Student: The target is a MarR family transcriptional regulator from unclassified Methanosarcinaceae.

Target sequence: MTIDWNDNFSEYELHIIYKICLRGRICNRHIEGENLCQGVRSDKIGSVKKALKELERKEIIHSYKTQNRYDYCIPNENYRSAINLLKRYAPTYEWIKNI

Starting minibinder sequence: HKTYLERFVELMYKFYDENGYDEDSQEAEEAFAEYIIKRANEAEEPSYELLVFLYLLRDFVKNSPELKKQLEEAIEKAEKQ

Tutor: Every structure and outcome here is a computational prediction, and none comes from an assay.

Student: What does the binder mutant Glu29Arg with Tyr55Leu do?

Tutor: It is predicted to destabilize the complex greatly, leaving no reliable pose. Glu29, in helix 2, forms salt bridges with target Arg23 and Arg25, while Tyr55, in helix 3, rests against target Asn98. Arginine probably brings repulsion, though the two mutations cannot be separated here.

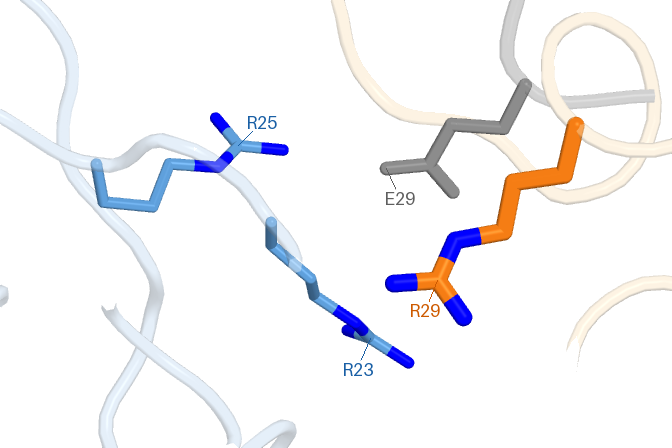
Glu29Arg beside target Arg23 and Arg25, with the old side chain gray, the new one orange and target residues blue. Dashes in these pictures mark polar contacts in a single prediction; the description keeps to bonds found in a majority of the models.

Student: And Tyr4Leu with Phe8Tyr, in helix 1?

Tutor: Affinity is expected to fall sharply, and the pose becomes uncertain. Tyr4 only grazes target Asn98 and Ile99, while Phe8 lies against target Leu22. An added hydroxyl may suit that leucine poorly, but either mutation could be responsible.

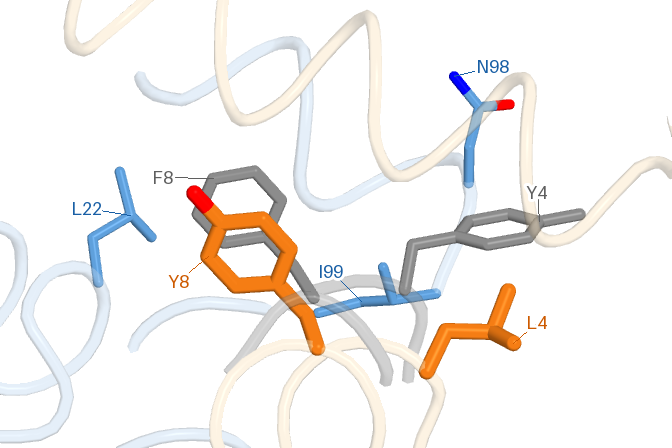
Tyr4Leu and Phe8Tyr with target Leu22, Asn98 and Ile99.

Student: What about His1Asn with Glu29Gln?

Tutor: Expected affinity is about unchanged. At the binder's tip, Asn1 loses histidine's backbone hydrogen bond to target Arg80. Gln29 trades the salt bridges for a hydrogen bond to target Arg23, which gains a possibly compensating salt bridge from binder Asp24.

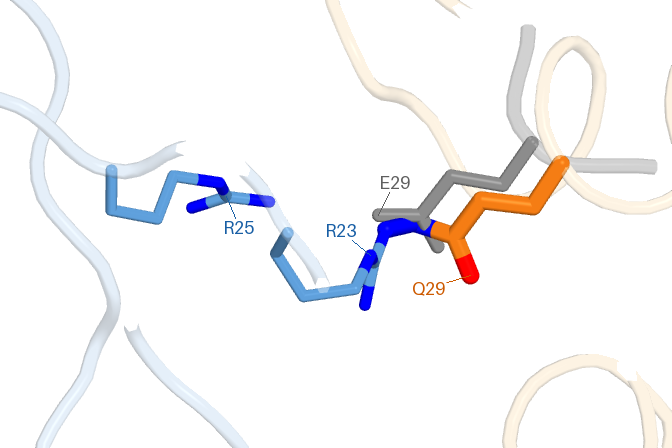
Glu29Gln with target Arg23 and Arg25.

Student: How does Glu6Trp with Leu56Val fare?

Tutor: A large destabilization is predicted, with no dependable pose. Glu6, in helix 1, pairs with target Arg80 and touches target Ile83; Leu56, in helix 3, meets target Leu22. Losing the charge, adding bulk or shortening the leucine could each contribute.

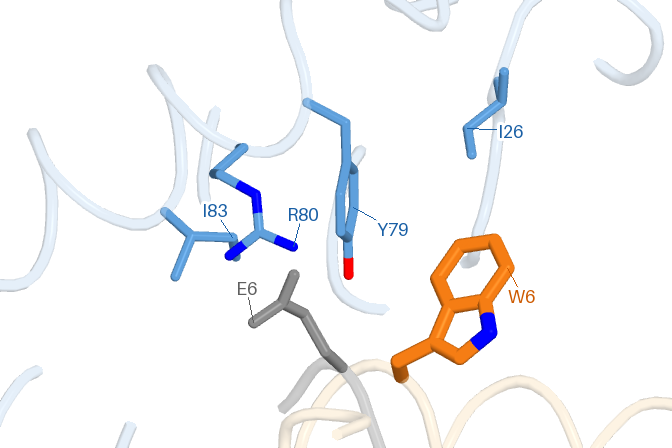
Glu6Trp with target Tyr79, Arg80 and Ile83.

Student: What happens with Glu29Met?

Tutor: The complex is predicted to be about as stable as before. Methionine gives up the salt bridges but still lies along target Arg23. New contacts, including binder Leu5 against target Cys21, may offset the loss.

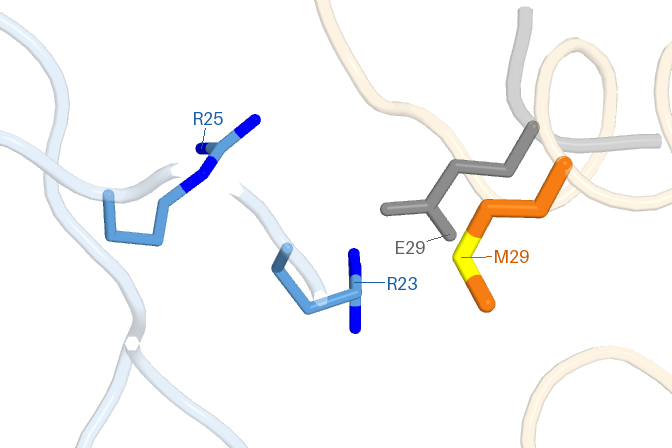
Glu29Met with target Arg23 and Arg25.

Student: And Tyr4Ile with Glu6Lys?

Tutor: This mutant is expected to reduce affinity. Ile4 makes no lasting contact, and Lys6 leaves target Arg80 and Ile83 for target Tyr79. Reversing the charge beside an arginine is a plausible cause, though it is not isolated.

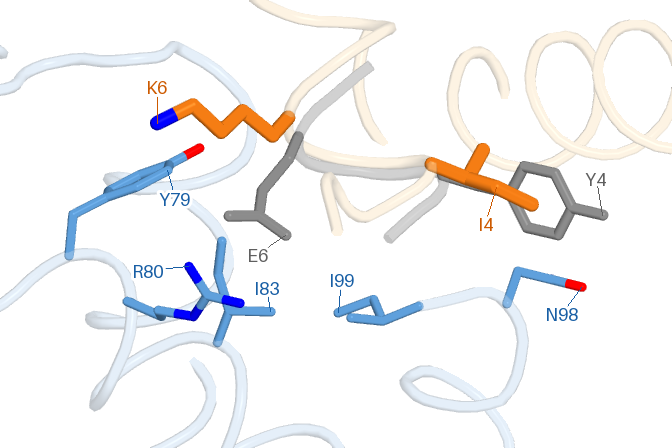
Tyr4Ile and Glu6Lys with target Tyr79, Arg80, Ile83 and Ile99.

Student: What about Glu6Tyr with Phe60Tyr?

Tutor: The pair is predicted to destabilize the complex. Tyr6 touches target Tyr79 and Ile83, but a hydrogen bond, probably a poorer substitute, replaces the salt bridge to target Arg80. In helix 3, Tyr60 still covers target Leu22 and Arg23 but loses the backbone hydrogen bond to that arginine.

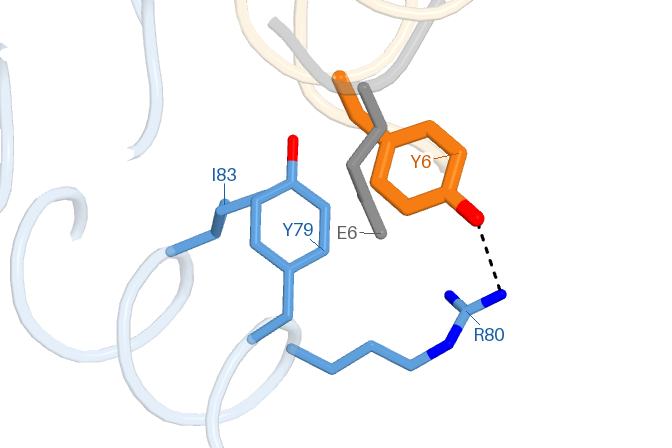
Glu6Tyr with target Tyr79, Arg80 and Ile83.

Student: What does Tyr4Asn do?

Tutor: It is expected to enhance affinity, and this mutant becomes the parent sequence. Asn4 settles against target Ile99, which tyrosine only brushed, although binder Tyr13 loses its hydrogen bond to target Arg29. A small polar side chain may fit this edge better.

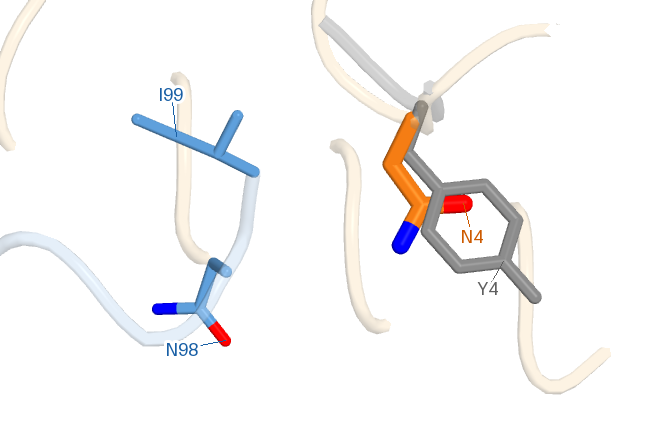
Tyr4Asn with target Asn98 and Ile99.

Student: Next, Leu56Met with Phe60Trp?

Tutor: Together they are predicted to destabilize the complex. Met56 keeps target Leu22 and reaches target Ile99, but Trp60 loses the backbone hydrogen bond to target Arg23. Binder Tyr55 and Asp59 also lose packing, so the larger ring may be shifting helix 3.

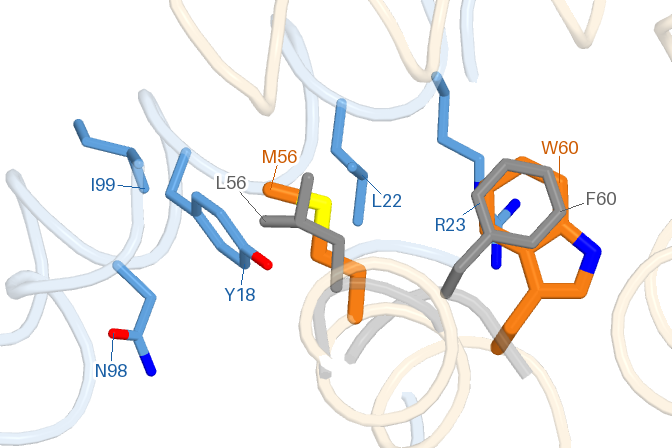
Leu56Met and Phe60Trp with target Leu22, Arg23 and Ile99.

Student: And Glu29Lys?

Tutor: A steep drop in affinity is expected, and no trustworthy pose emerges. Lysine puts a positive charge where glutamate paired with target Arg23 and Arg25, so repulsion is the likely reason.

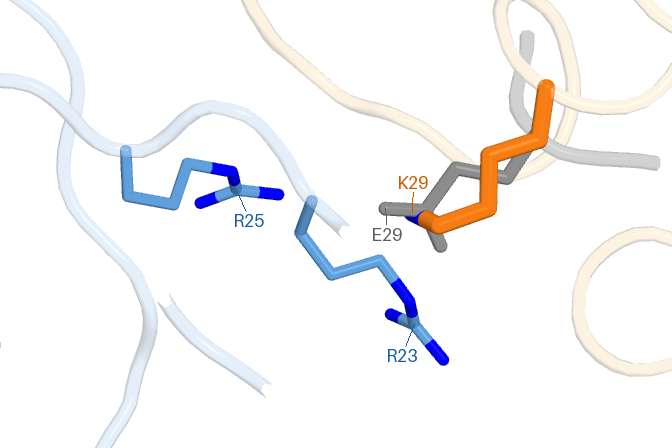
Glu29Lys with target Arg23 and Arg25.

Student: How about Glu29Gln alone?

Tutor: On this parent sequence, it is predicted to destabilize the complex greatly. A hydrogen bond to target Arg23 replaces the salt bridges, and binder Tyr13 loses its hold on target Gly24. Similar changes were tolerated alongside Asn1 and Tyr4, so context seems to matter in a way the contacts do not explain.

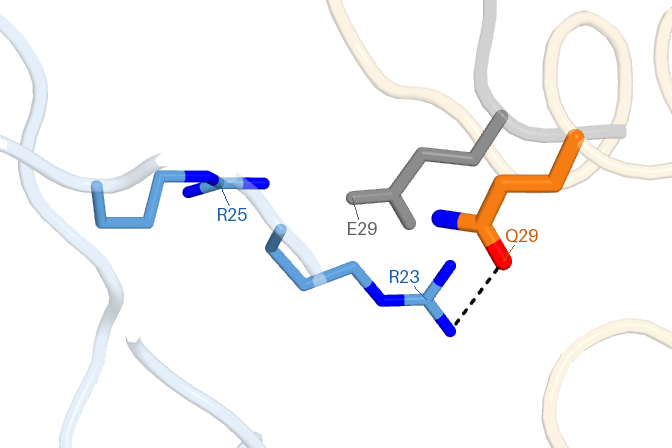
Glu29Gln with target Arg23 and Arg25.

Student: What about Leu56Phe with Asp59Asn, in helix 3?

Tutor: Lower affinity is expected. Phe56 keeps target Leu22 and adds target Ile99, while Asn59 stays against target Tyr18 without aspartate's hydrogen bond. Either the extra bulk or the missing acid could account for the decline.

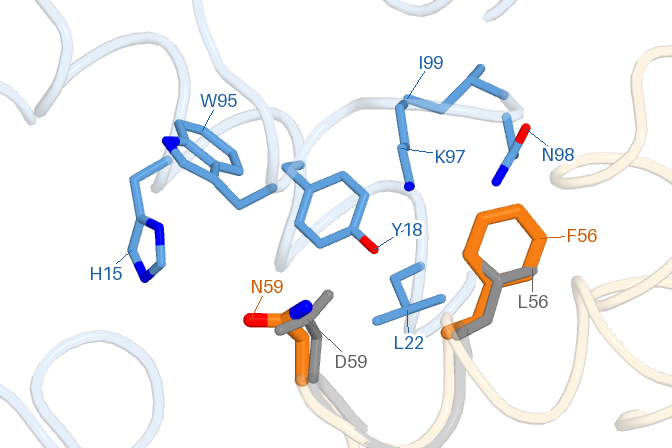
Leu56Phe and Asp59Asn with target Tyr18, Leu22 and Ile99.

Student: And Glu23Tyr, in the loop after helix 1?

Tutor: Predicted stability hardly changes, so the parent sequence stays. Tyrosine loses the salt bridge to target Arg29 and the backbone hydrogen bond to target Arg25, but still lies against Arg29. An aromatic ring beside arginine may be an adequate replacement.

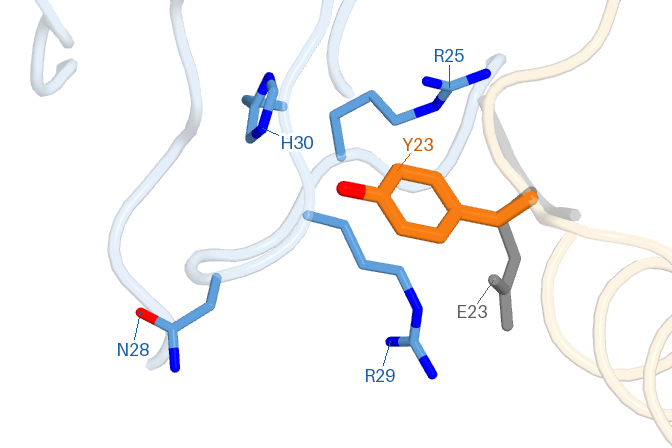
Glu23Tyr with target Arg25 and Arg29.

Student: What does Phe60Trp do by itself?

Tutor: It is expected to reduce affinity. Tryptophan still contacts target Leu22 and Arg23, but the backbone hydrogen bond to Arg23 disappears. The site seems to suit phenylalanine's shape, and this mutation could explain the earlier result with Leu56Met.

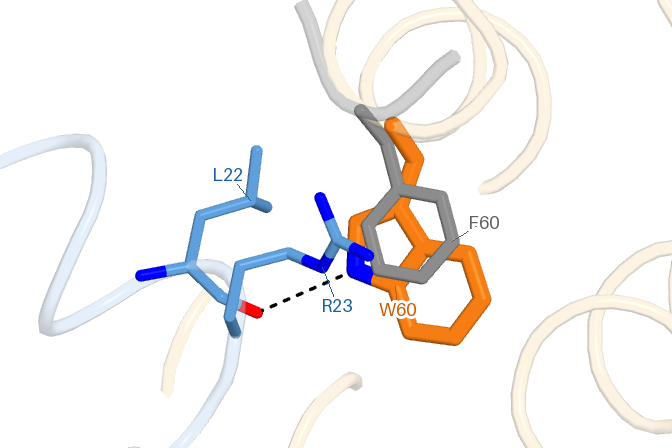
Phe60Trp with target Leu22 and Arg23.

Student: And Asp59Trp?

Tutor: The prediction is a destabilized complex. Tryptophan keeps a hydrogen bond to target Tyr18 and spreads onto target Lys19, Leu22 and Trp95, but binder Leu5, Val9 and Tyr13 all lose contacts. The ring may displace helix 1, and it removes an acid from a basic neighborhood.

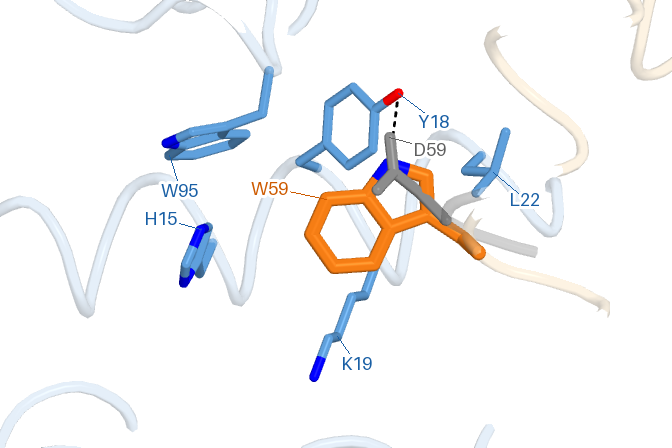
Asp59Trp with target Tyr18, Lys19, Leu22 and Trp95.

Student: How does Phe60Leu with Asn63Arg fare?

Tutor: This mutant is expected to reduce affinity. Leu60 keeps the packing but loses the backbone hydrogen bond to target Arg23. In the loop after helix 3, Asn63 has no stable contact, and arginine only skims target Gln38. Binder Glu29 also loses its salt bridge to target Arg25, and neither mutation can be singled out.

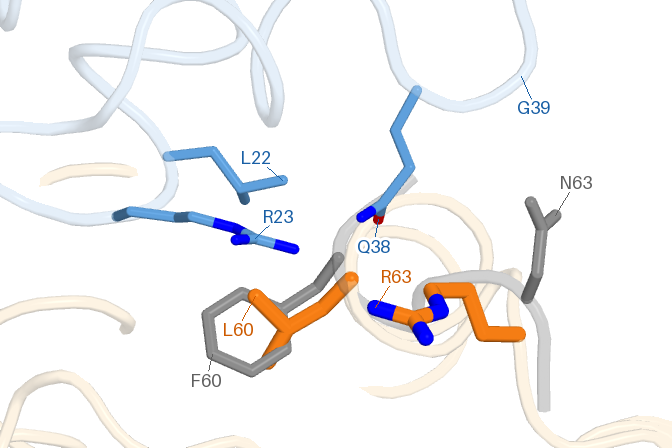
Phe60Leu and Asn63Arg with target Leu22, Arg23 and Gln38.

Student: What about Leu5Met with Met12Gln, in helix 1?

Tutor: The pair is predicted to stabilize the complex and is carried into the parent sequence. Met5 keeps leucine's contacts with target Cys21, Leu22, Ile83 and Ile99 and adds target Tyr18, perhaps through its longer reach. Gln12 swaps packing against target Arg23 for a hydrogen bond to the backbone of target Leu22. Binder Asp59 exchanges its hydrogen bond to Tyr18 for a salt bridge with target Lys19. Phe60 loses its backbone hydrogen bond here too, so that bond appears dispensable. The credit cannot be divided between the mutations.

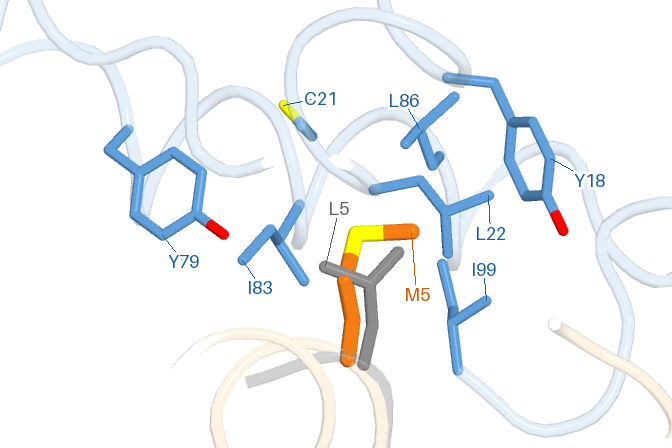
Leu5Met with target Tyr18, Cys21, Leu22, Ile83 and Ile99.

Student: And Glu29Arg alone?

Tutor: It is predicted to destabilize the complex severely, with no credible pose. Arginine cannot make glutamate's salt bridges to target Arg23 and Arg25 and, like lysine, probably repels them.

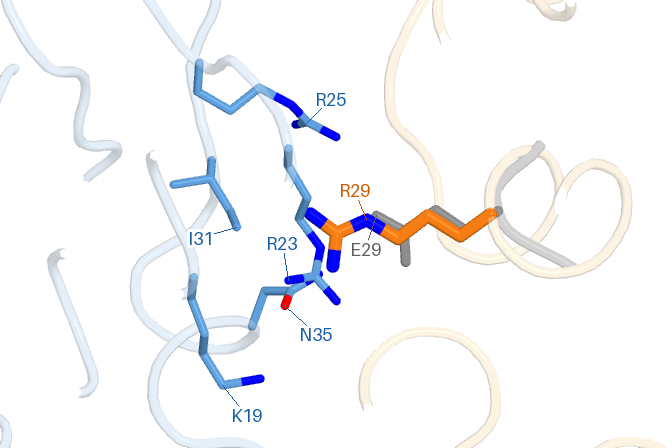
Glu29Arg overlaid on the parent's pose, with target Lys19, Arg23 and Arg25.

Student: Which design is best overall?

Tutor: The one carrying Tyr4Asn, Leu5Met and Met12Gln, which is expected to enhance affinity greatly over the start. Its modelled interface is confident, and Asn4 now also hydrogen bonds to the backbone of target Asn98.

Final sequence: HKTNMERFVELQYKFYDENGYDEDSQEAEEAFAEYIIKRANEAEEPSYELLVFLYLLRDFVKNSPELKKQLEEAIEKAEKQ

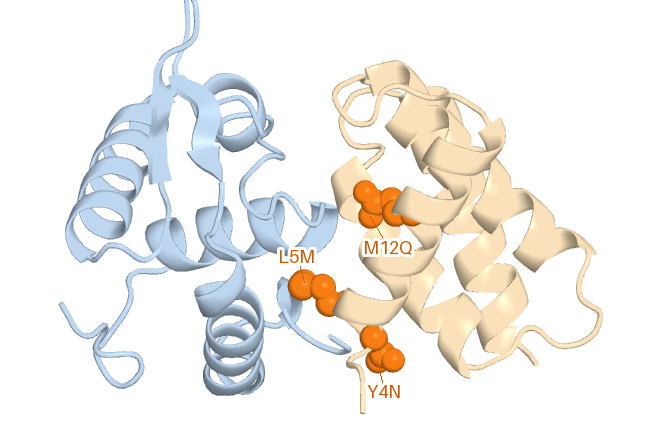
The final complex, with the target pale blue, the binder pale orange and the changed side chains as orange spheres.

Student: What does this target want from a binder?

Tutor: The predictions favor a nonpolar core flanked by acids. Binder Met5, Phe8, Val9, Leu56 and Phe60 gather around target Leu22, with Met5 also reaching target Ile83 and Ile99. At the edges, they favor a small polar Asn4 and, in company with Met5, a hydrogen-bonding Gln12.

They also favor keeping Glu6 opposite target Arg80, Asp59 near target Lys19 and Arg23, and Glu29 between target Arg23 and Arg25. Binder position 23 accepts glutamate or tyrosine, whereas neutral residues at 29 are tolerated only in some backgrounds.

Above all, they disfavor a positive charge at 29. Tryptophan at 59 or 60 also lowers predicted affinity, as does every mutant altering 6 or 56, though those always carry a second mutation.